Researcher: The target is a response regulator from Balneolaceae: MEIFIVEDDRVLQLMLKKMVERLGHHVSGTAINGSEATKEIITSTPDLLLMDIQLKDDIDGIQVVESVKKELDIPVIYITGNSDFKFQERANSFGYIDYLIKPISFETLTKSISKVNGIG

The starting nanobody, numbered sequentially along its chain, is: DVQLVESGGGSVQAGGSLRLSCAASGKIRSNYTMGWFRQAPGKEREGVAAGSRITGNTYYADSVKGRFTVSLDNAENTVYLQMNSLKPEDTALYYCAAGRPLLLERWLGGNPAYWGQGTQVTVSS

In silico complex, binder last:
């Protein structure tokens, strides 16, 4: 799978990239803010989004997914430090495969990614 | 370098069933949506059904909802169209198509990148 990572913490972004690569997947791109993420995702059409909610600009990860899903039909896994139920309800209104609360383990990411209806 | 090859077309009486299949050869991107369009004589081509290869979502034209089912075999790079309760107005040349993973309603209204040659479906009354 080609996986796009949206995460504003560069250390965590690298850690997620290494986890994804350890699973045998490819990181097709990364972004640290919502406006850049939206443009790159729509252009590159990745197979899966790993999406943080809190990002560097005034556009959060749920807004990115809302904008992307107006154009594309691609799956989302949220990986966030935010356990607020209101954020999860907001995210659910646009659909996601999984909603993971940081910190996450390699095992947790593996299980979550395995829920994607992958095609090879 | 990508080829889409349809099969399963034919003639059937109204109320009958047919199953179309379409196999993709060559390298098609794994998240490309696959689906079906049709064109009746003297009419414009119209979208029939679409299936997402990565999400599993499906979308249907109103004229075929409840009668037609799109399904995918991702291991075989193959999309199917099960057509039940066929009507004479379903008579058309049916095309397989593949393209970017757009929102499926927009995908069916658009112009996907890859097209098959078409297979004829004829429904007699």
């Amino acid at each position: 799978m080609e996986i796009f990572i949206v995460e504003d913490d560069r250390v965590l972004q690298l850690m997620l990239k290494k986890m994804v690569e350890r699973l045998g997947h490819h990181v097709s791109g990364t972004a640290i803010n919502g406006s850049e993420a939206t443009k790159e995702i729509i252009t590159s059409t990745p197979d899966l989004l790993l999406m943080d909610i809190q990002l560097k600009d005034d556009i959060d990860g749920i807004q990115v997914v809302e904008s992307v899903k107006k154009e594309l039909d691609i799956p989302v896994i949220y990986i966030t430090g935010n356990s607020d139920f209101k954020f999860q309800e907001r995210a659910n209104s646009f659909g996601y495969i999984d909603y993971l609360i940081k910190p996450i383990s390699f095992e947790t990411l593996t299980k979550s990614i395995s829920k994607v209806n992958g095609i090879g | 370098d990508v080829q889409l090859v349809e099969s399963g077309g034919g003639s059937v009486q109204a109320g009958g069933s047919l199953r179309l299949s379409c196999a993709a050869s060559g390298k098609i991107r794994s998240n490309y949506t696959m689906g079906w369009f049709r064109q009746a004589p003297g009419k414009e081509r119209e979208g029939v059904a679409a299936g997402s290869r990565i999400t599993g979502n499906t979308y249907y034209a109103d004229s075929v909802k409840g009668r037609f089912t799109v399904s995918l075999d991702n291991a075989e790079n193959t999309v199917y169209l099960q057509m039940n309760s066929l009507k004479p107005e379903d008579t058309a040349l049916y095309y397989c198509a593949a393209g970017r993973p757009l929102l499926l309603e927009r995908w069916l209204g658009g112009n996907p990148a890859y097209w098959g040659q078409g297979t004829q479906v004829t429904v007699s009354s």

Modeller: Every structure and binding verdict here comes from computation, not experiment.

Researcher: The binder's Arg106 forms a salt bridge with target Glu71 and hydrogen-bonds to the backbone of target Lys70. What is the expected effect of Arg106Lys?

Modeller: It is expected to enhance binding, and the variant becomes the incumbent. Lysine retains the positive charge and both interactions, so the contacts alone don't explain the gain.

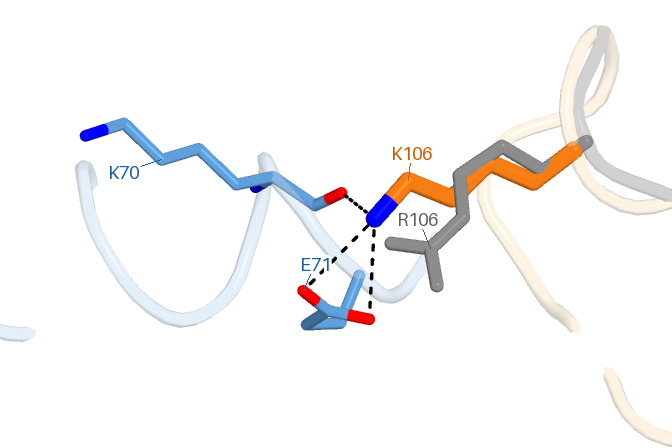
Arg106Lys, with the old side chain gray, the new one orange, and target Lys70 and Glu71 blue. In every panel, a dashed line is a polar contact in that particular model; a bond that most other predictions lack is treated as absent in the text.

Researcher: The binder's Leu103 rests against target Lys70 and shares a backbone-to-backbone hydrogen bond with target Glu71. Estimate whether Leu103Phe improves, impairs or maintains binding.

Modeller: It likely impairs binding severely. No reliable bound arrangement emerges. Perhaps the rigid aromatic ring is too bulky where the two backbones meet.

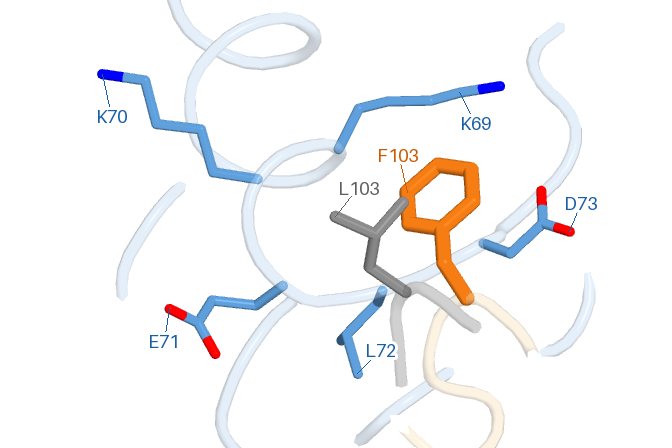
Leu103Phe beside target residues Lys69 through Asp73.

Researcher: The binder's Asn31 hydrogen-bonds to the target's Asp47 and Thr45 backbone, while its Leu102 only grazes target Glu71, Leu72 and Asp73. Does Asn31Arg with Leu102His gain or lose affinity?

Modeller: It loses a great deal of predicted affinity, and the binder cannot be placed with confidence. Arginine may be too long to reproduce asparagine's bonds, but either swap could be responsible.

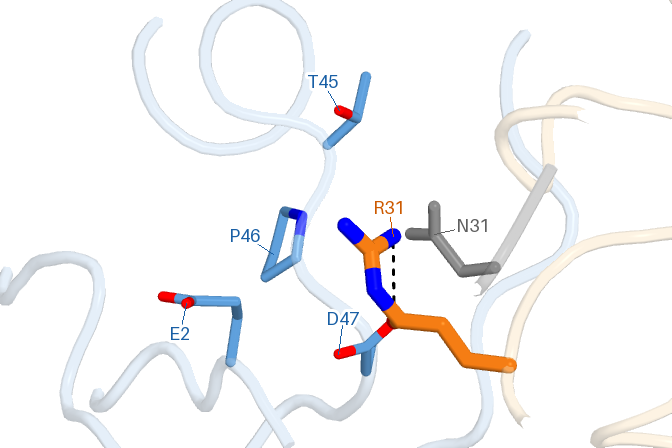
Asn31Arg with target Glu2, Thr45, Pro46 and Asp47.

Researcher: True or false: Leu102Val alone, at that light contact with target Glu71 through Asp73, would boost affinity.

Modeller: False; predicted affinity falls steeply, leaving no dependable complex. Leucine's sparse contacts don't explain this. It may support the shape of its loop, CDR3, in a way the shorter, beta-branched valine cannot.

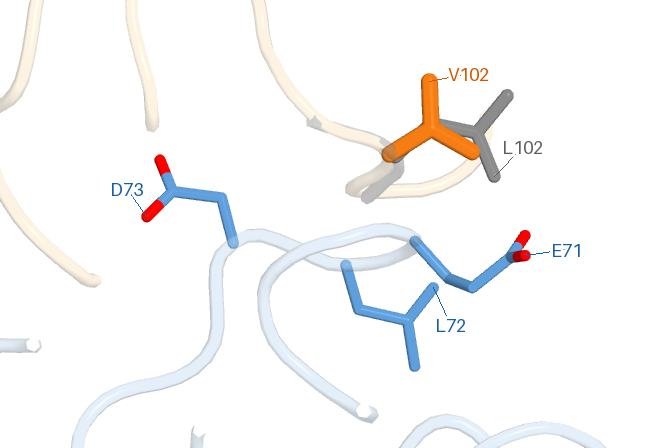
Leu102Val near target Glu71, Leu72 and Asp73.

Researcher: The incumbent's Ser30, in CDR1, has no consistent contact with the target. What should we expect from Ser30Arg?

Modeller: Binding is expected to strengthen, so this swap joins Lys106 in the incumbent. Arg30 lies against target Met1 and Asp47, and the binder's Asn31 gains a hydrogen bond to the backbone of target Pro46. The longer side chain probably reaches surface that serine misses, and its charge may suit the acidic Asp47.

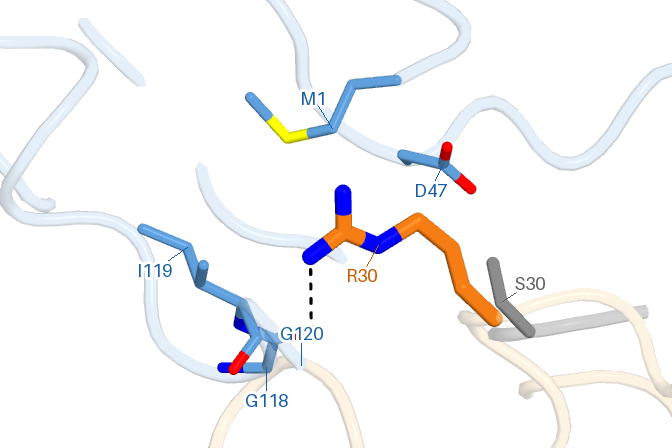
Ser30Arg with target Met1, Asp47 and Gly118 through Gly120.

Researcher: Binder Arg30 touches target Met1 and Asp47, and binder Arg100 hydrogen-bonds to the backbone of target Ile42. Estimate how Arg30His with Arg100Gln affects binding.

Modeller: The pair likely impairs it. His30 merely brushes target Ile119, Gln100 hardly reaches target Thr45, and binder Asn31 loses its bond to target Pro46. Both replacements lack arginine's reach, which may matter, though their effects can't be separated.

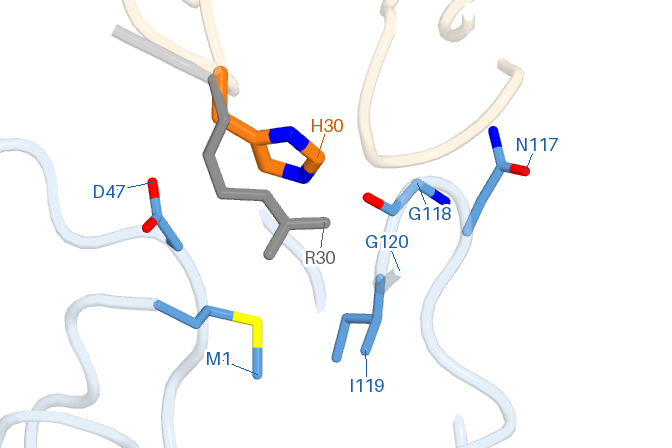
Arg30His with target Met1, Asp47 and Asn117 through Gly120.

Researcher: Binder Pro101 sits against target Thr45 and pairs backbones with target Asp73, next to the binder's lightly touching Leu102. Does Pro101Arg with Leu102Arg gain or lose affinity?

Modeller: It is predicted to lose heavily, with no trustworthy binding geometry. Replacing a rigid proline and a hydrophobic leucine with two long, charged residues plausibly disturbs the loop.

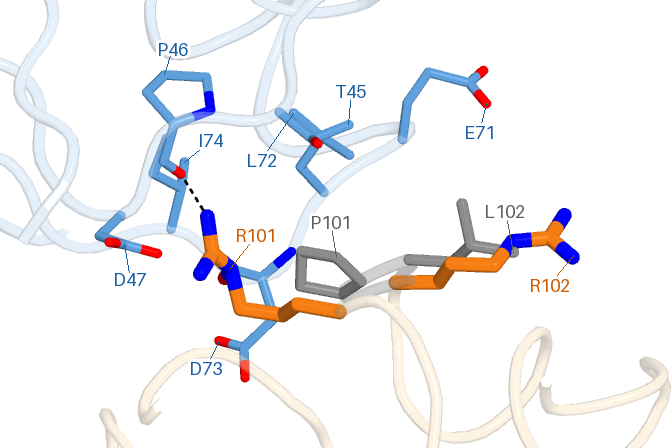
Pro101Arg and Leu102Arg with target Thr45 through Asp47 and Glu71 through Ile74.

Researcher: True or false: Arg100Tyr, replacing the hydrogen-bond donor to the target's Ile42 backbone, would raise affinity.

Modeller: False; modelled affinity drops sharply, and the binder's placement becomes uncertain. Tyrosine's stiff ring probably cannot bring a donor to the spot that flexible arginine reaches.

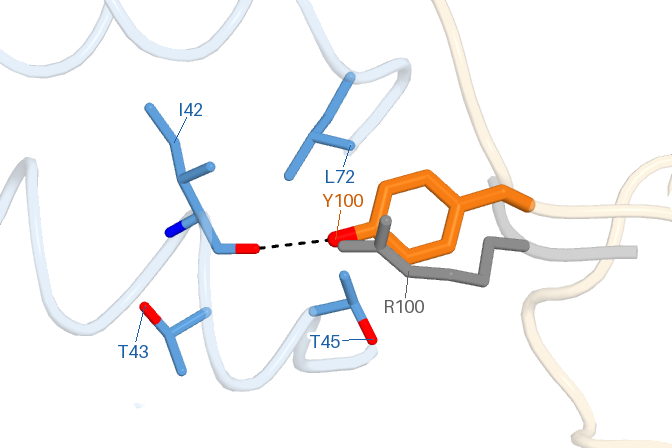
Arg100Tyr with target Ile42, Thr43, Thr45 and Leu72.

Researcher: What is the expected effect of Arg100Pro with Leu102Arg? The arginine being replaced bonds to target Ile42, and the leucine skims target Glu71 through Asp73.

Modeller: Binding is expected to diminish greatly, and no convincing complex forms. Proline cannot donate that hydrogen bond, but other swaps at each position are costly alone, so both may contribute.

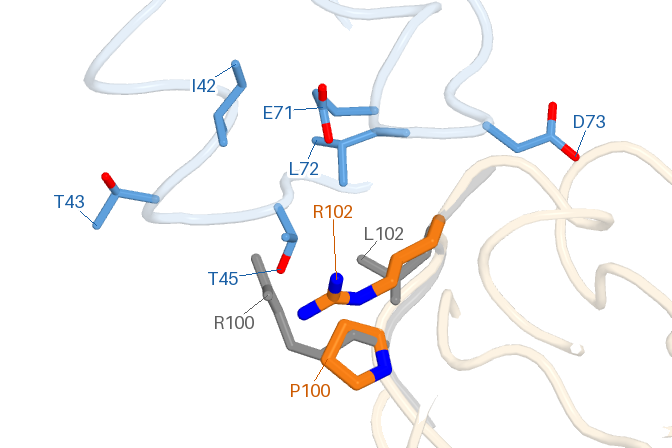
Arg100Pro and Leu102Arg with target Ile42, Thr43, Thr45 and Glu71 through Asp73.

Researcher: In CDR2, binder Thr55 hydrogen-bonds to target Asp73 and nestles against it and Ile74. Binder Gly56 just grazes target Asn117. Estimate the effect of Thr55Leu with Gly56Ala.

Modeller: It likely impairs binding badly, giving no reliable structure of the complex. Leucine lacks threonine's hydroxyl, and alanine may restrict a turn that glycine allows. Neither swap can be singled out.

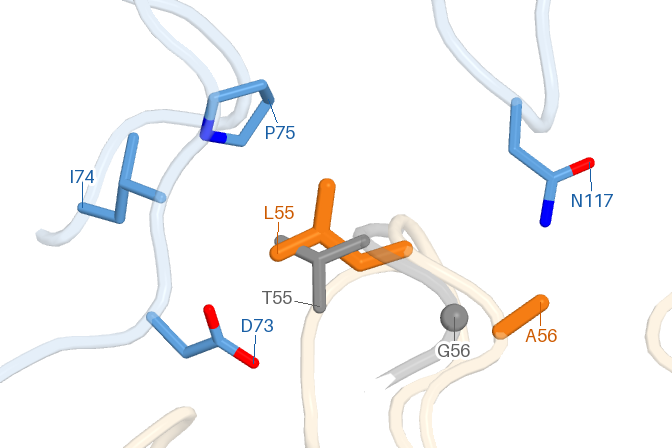
Thr55Leu and Gly56Ala with target Asp73, Ile74, Pro75 and Asn117.

Researcher: Binder Asn31 hydrogen-bonds to the target's Asp47 and to its backbone at Thr45 and Pro46. Tell me whether the Asn31Leu variant gains or loses affinity.

Modeller: It suffers a large predicted loss. Leu31 makes no lasting contact, and binder Arg29 loses its hydrogen bonds to target Thr45 and its salt bridge to target Asp47. New packing of binder Arg30 on target Glu2, and binder Ile54 on target Asp47, doesn't compensate. Leucine is similar in size to asparagine, so the polar amide is probably what counts.

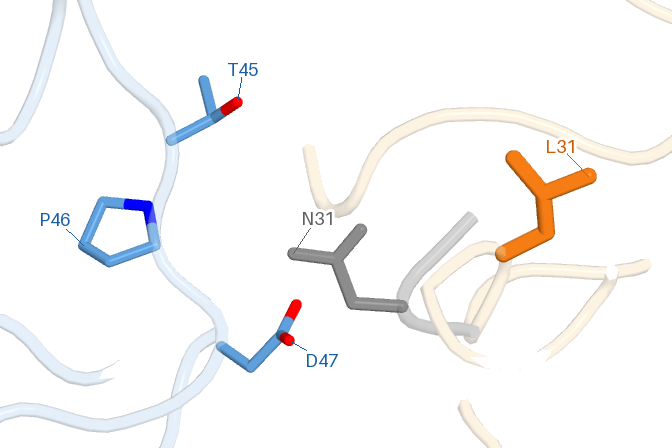
Asn31Leu with target Thr45, Pro46 and Asp47.

Researcher: The backbone of binder Arg53 hydrogen-bonds to target Asn117. Binder Leu103 leans on target Lys70 and Glu71, pairing backbones with the latter. True or false: Arg53Pro with Leu103Gln would boost affinity.

Modeller: True, computed affinity rises, and both swaps enter the incumbent. Pro53 has no stable target contact, while Gln103 keeps the backbone bond and packing with Glu71. No added contact explains the gain. Proline might stiffen CDR2, or glutamine might suit the charged surroundings.

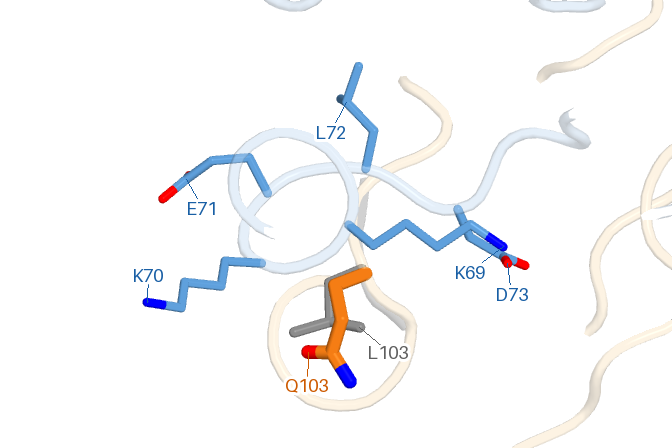
Leu103Gln beside target Lys69 through Asp73.

Researcher: Binder Ser52 makes only glancing contact with target Asp73. What is Ser52Thr expected to do?

Modeller: It is expected to diminish binding. Thr52 hydrogen-bonds to Asp73 and presses against it, but binder Arg29 loses hydrogen bonds to the target's Ser44 backbone and Thr45, and binder Pro101 leaves target Ile74. The extra methyl may shift the binder, making one contact at the expense of others.

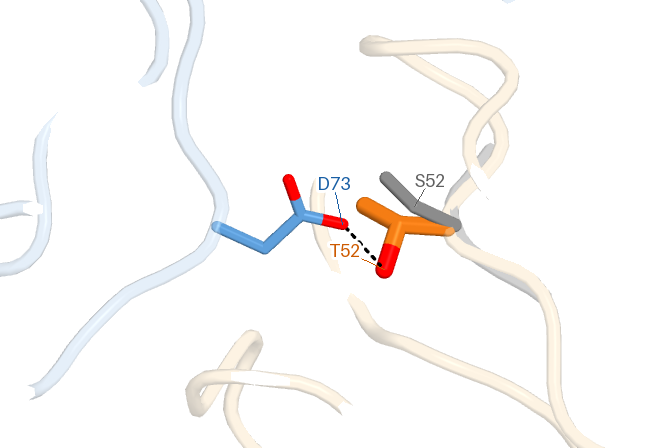
Ser52Thr beside target Asp73.

Researcher: Binder Gln103 lies against target Glu71 and shares a backbone hydrogen bond with it. Would you estimate that Gln103Asp improves, impairs or maintains binding?

Modeller: It likely impairs binding. The backbone bond survives, but the packing goes. Aspartate is shorter, and Glu71 may repel its negative charge.

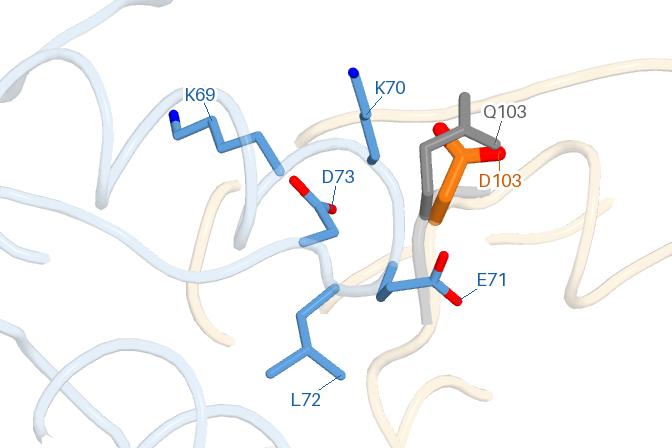
Gln103Asp beside target Lys69 through Asp73.

Researcher: Binder Pro53 has no persistent target contact. Does Pro53Ser gain or lose affinity?

Modeller: It loses predicted affinity. Ser53 only brushes target Asn117 and Gly118. This suggests that proline contributes through loop shape, which the more flexible serine may hold less well.

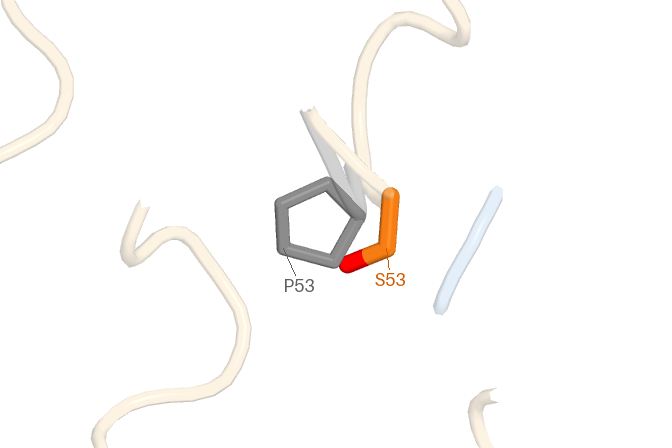
Pro53Ser, with no target residue close enough to be drawn.

Researcher: In the current incumbent, Asn31 bonds to target Asp47 and the Thr45 and Pro46 backbones. True or false: Asn31Leu would boost affinity in this background.

Modeller: False; predicted affinity again falls sharply, this time without a credible bound arrangement. The swaps at binder positions 53 and 103 apparently cannot make up for the missing amide.

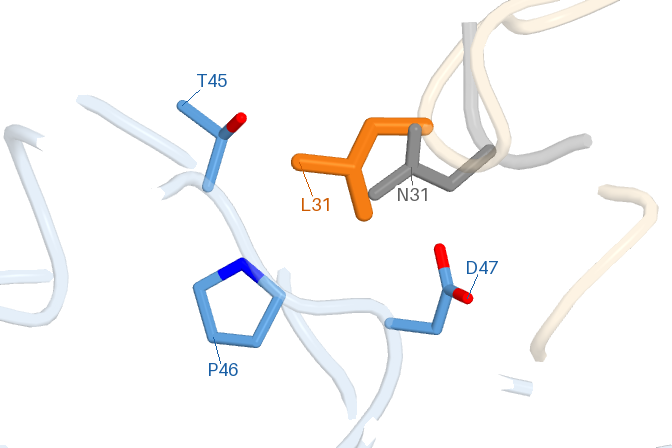
Asn31Leu near target Thr45, Pro46 and Asp47.

Researcher: Which design is best overall?

Modeller: The incumbent carrying Ser30Arg, Arg53Pro, Leu103Gln and Arg106Lys. Its interface is confidently modelled, and it is predicted to bind far better than the starting design. Its sequence is: DVQLVESGGGSVQAGGSLRLSCAASGKIRRNYTMGWFRQAPGKEREGVAAGSPITGNTYYADSVKGRFTVSLDNAENTVYLQMNSLKPEDTALYYCAAGRPLQLEKWLGGNPAYWGQGTQVTVSS

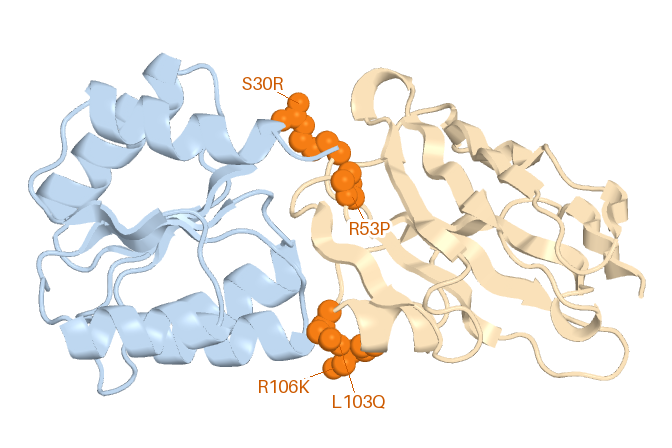
The final complex, with the target pale blue, the binder pale orange and side chains that differ from the start as orange spheres.

Researcher: What does this target want from a binder?

Modeller: The predictions favor hydrogen-bond donors and positive charge facing its acidic residues and exposed backbone. Along target Ser44 through Asp47, that means arginines at binder positions 29 and 30 and, especially, asparagine at 31. Target Asp73 takes hydrogen bonds from the binder's small, polar Thr55 and Asn57, while binder Ile54 supplies hydrophobic packing against target Pro75 and Val116.

In the binder's CDR3, they favor Arg100 reaching the target's Ile42 backbone, Pro101 and Gln103 pairing backbones with target Asp73 and Glu71 respectively, and Lys106 forming a salt bridge with that glutamate. Binder Pro53 and Leu102 are preferred despite little contact, possibly for loop shape.

They disfavor a hydrophobic replacement at binder position 31, aromatic rings at 100 or 103, an acid at 103, and extra bulk at 52, where a new hydrogen bond comes with losses elsewhere.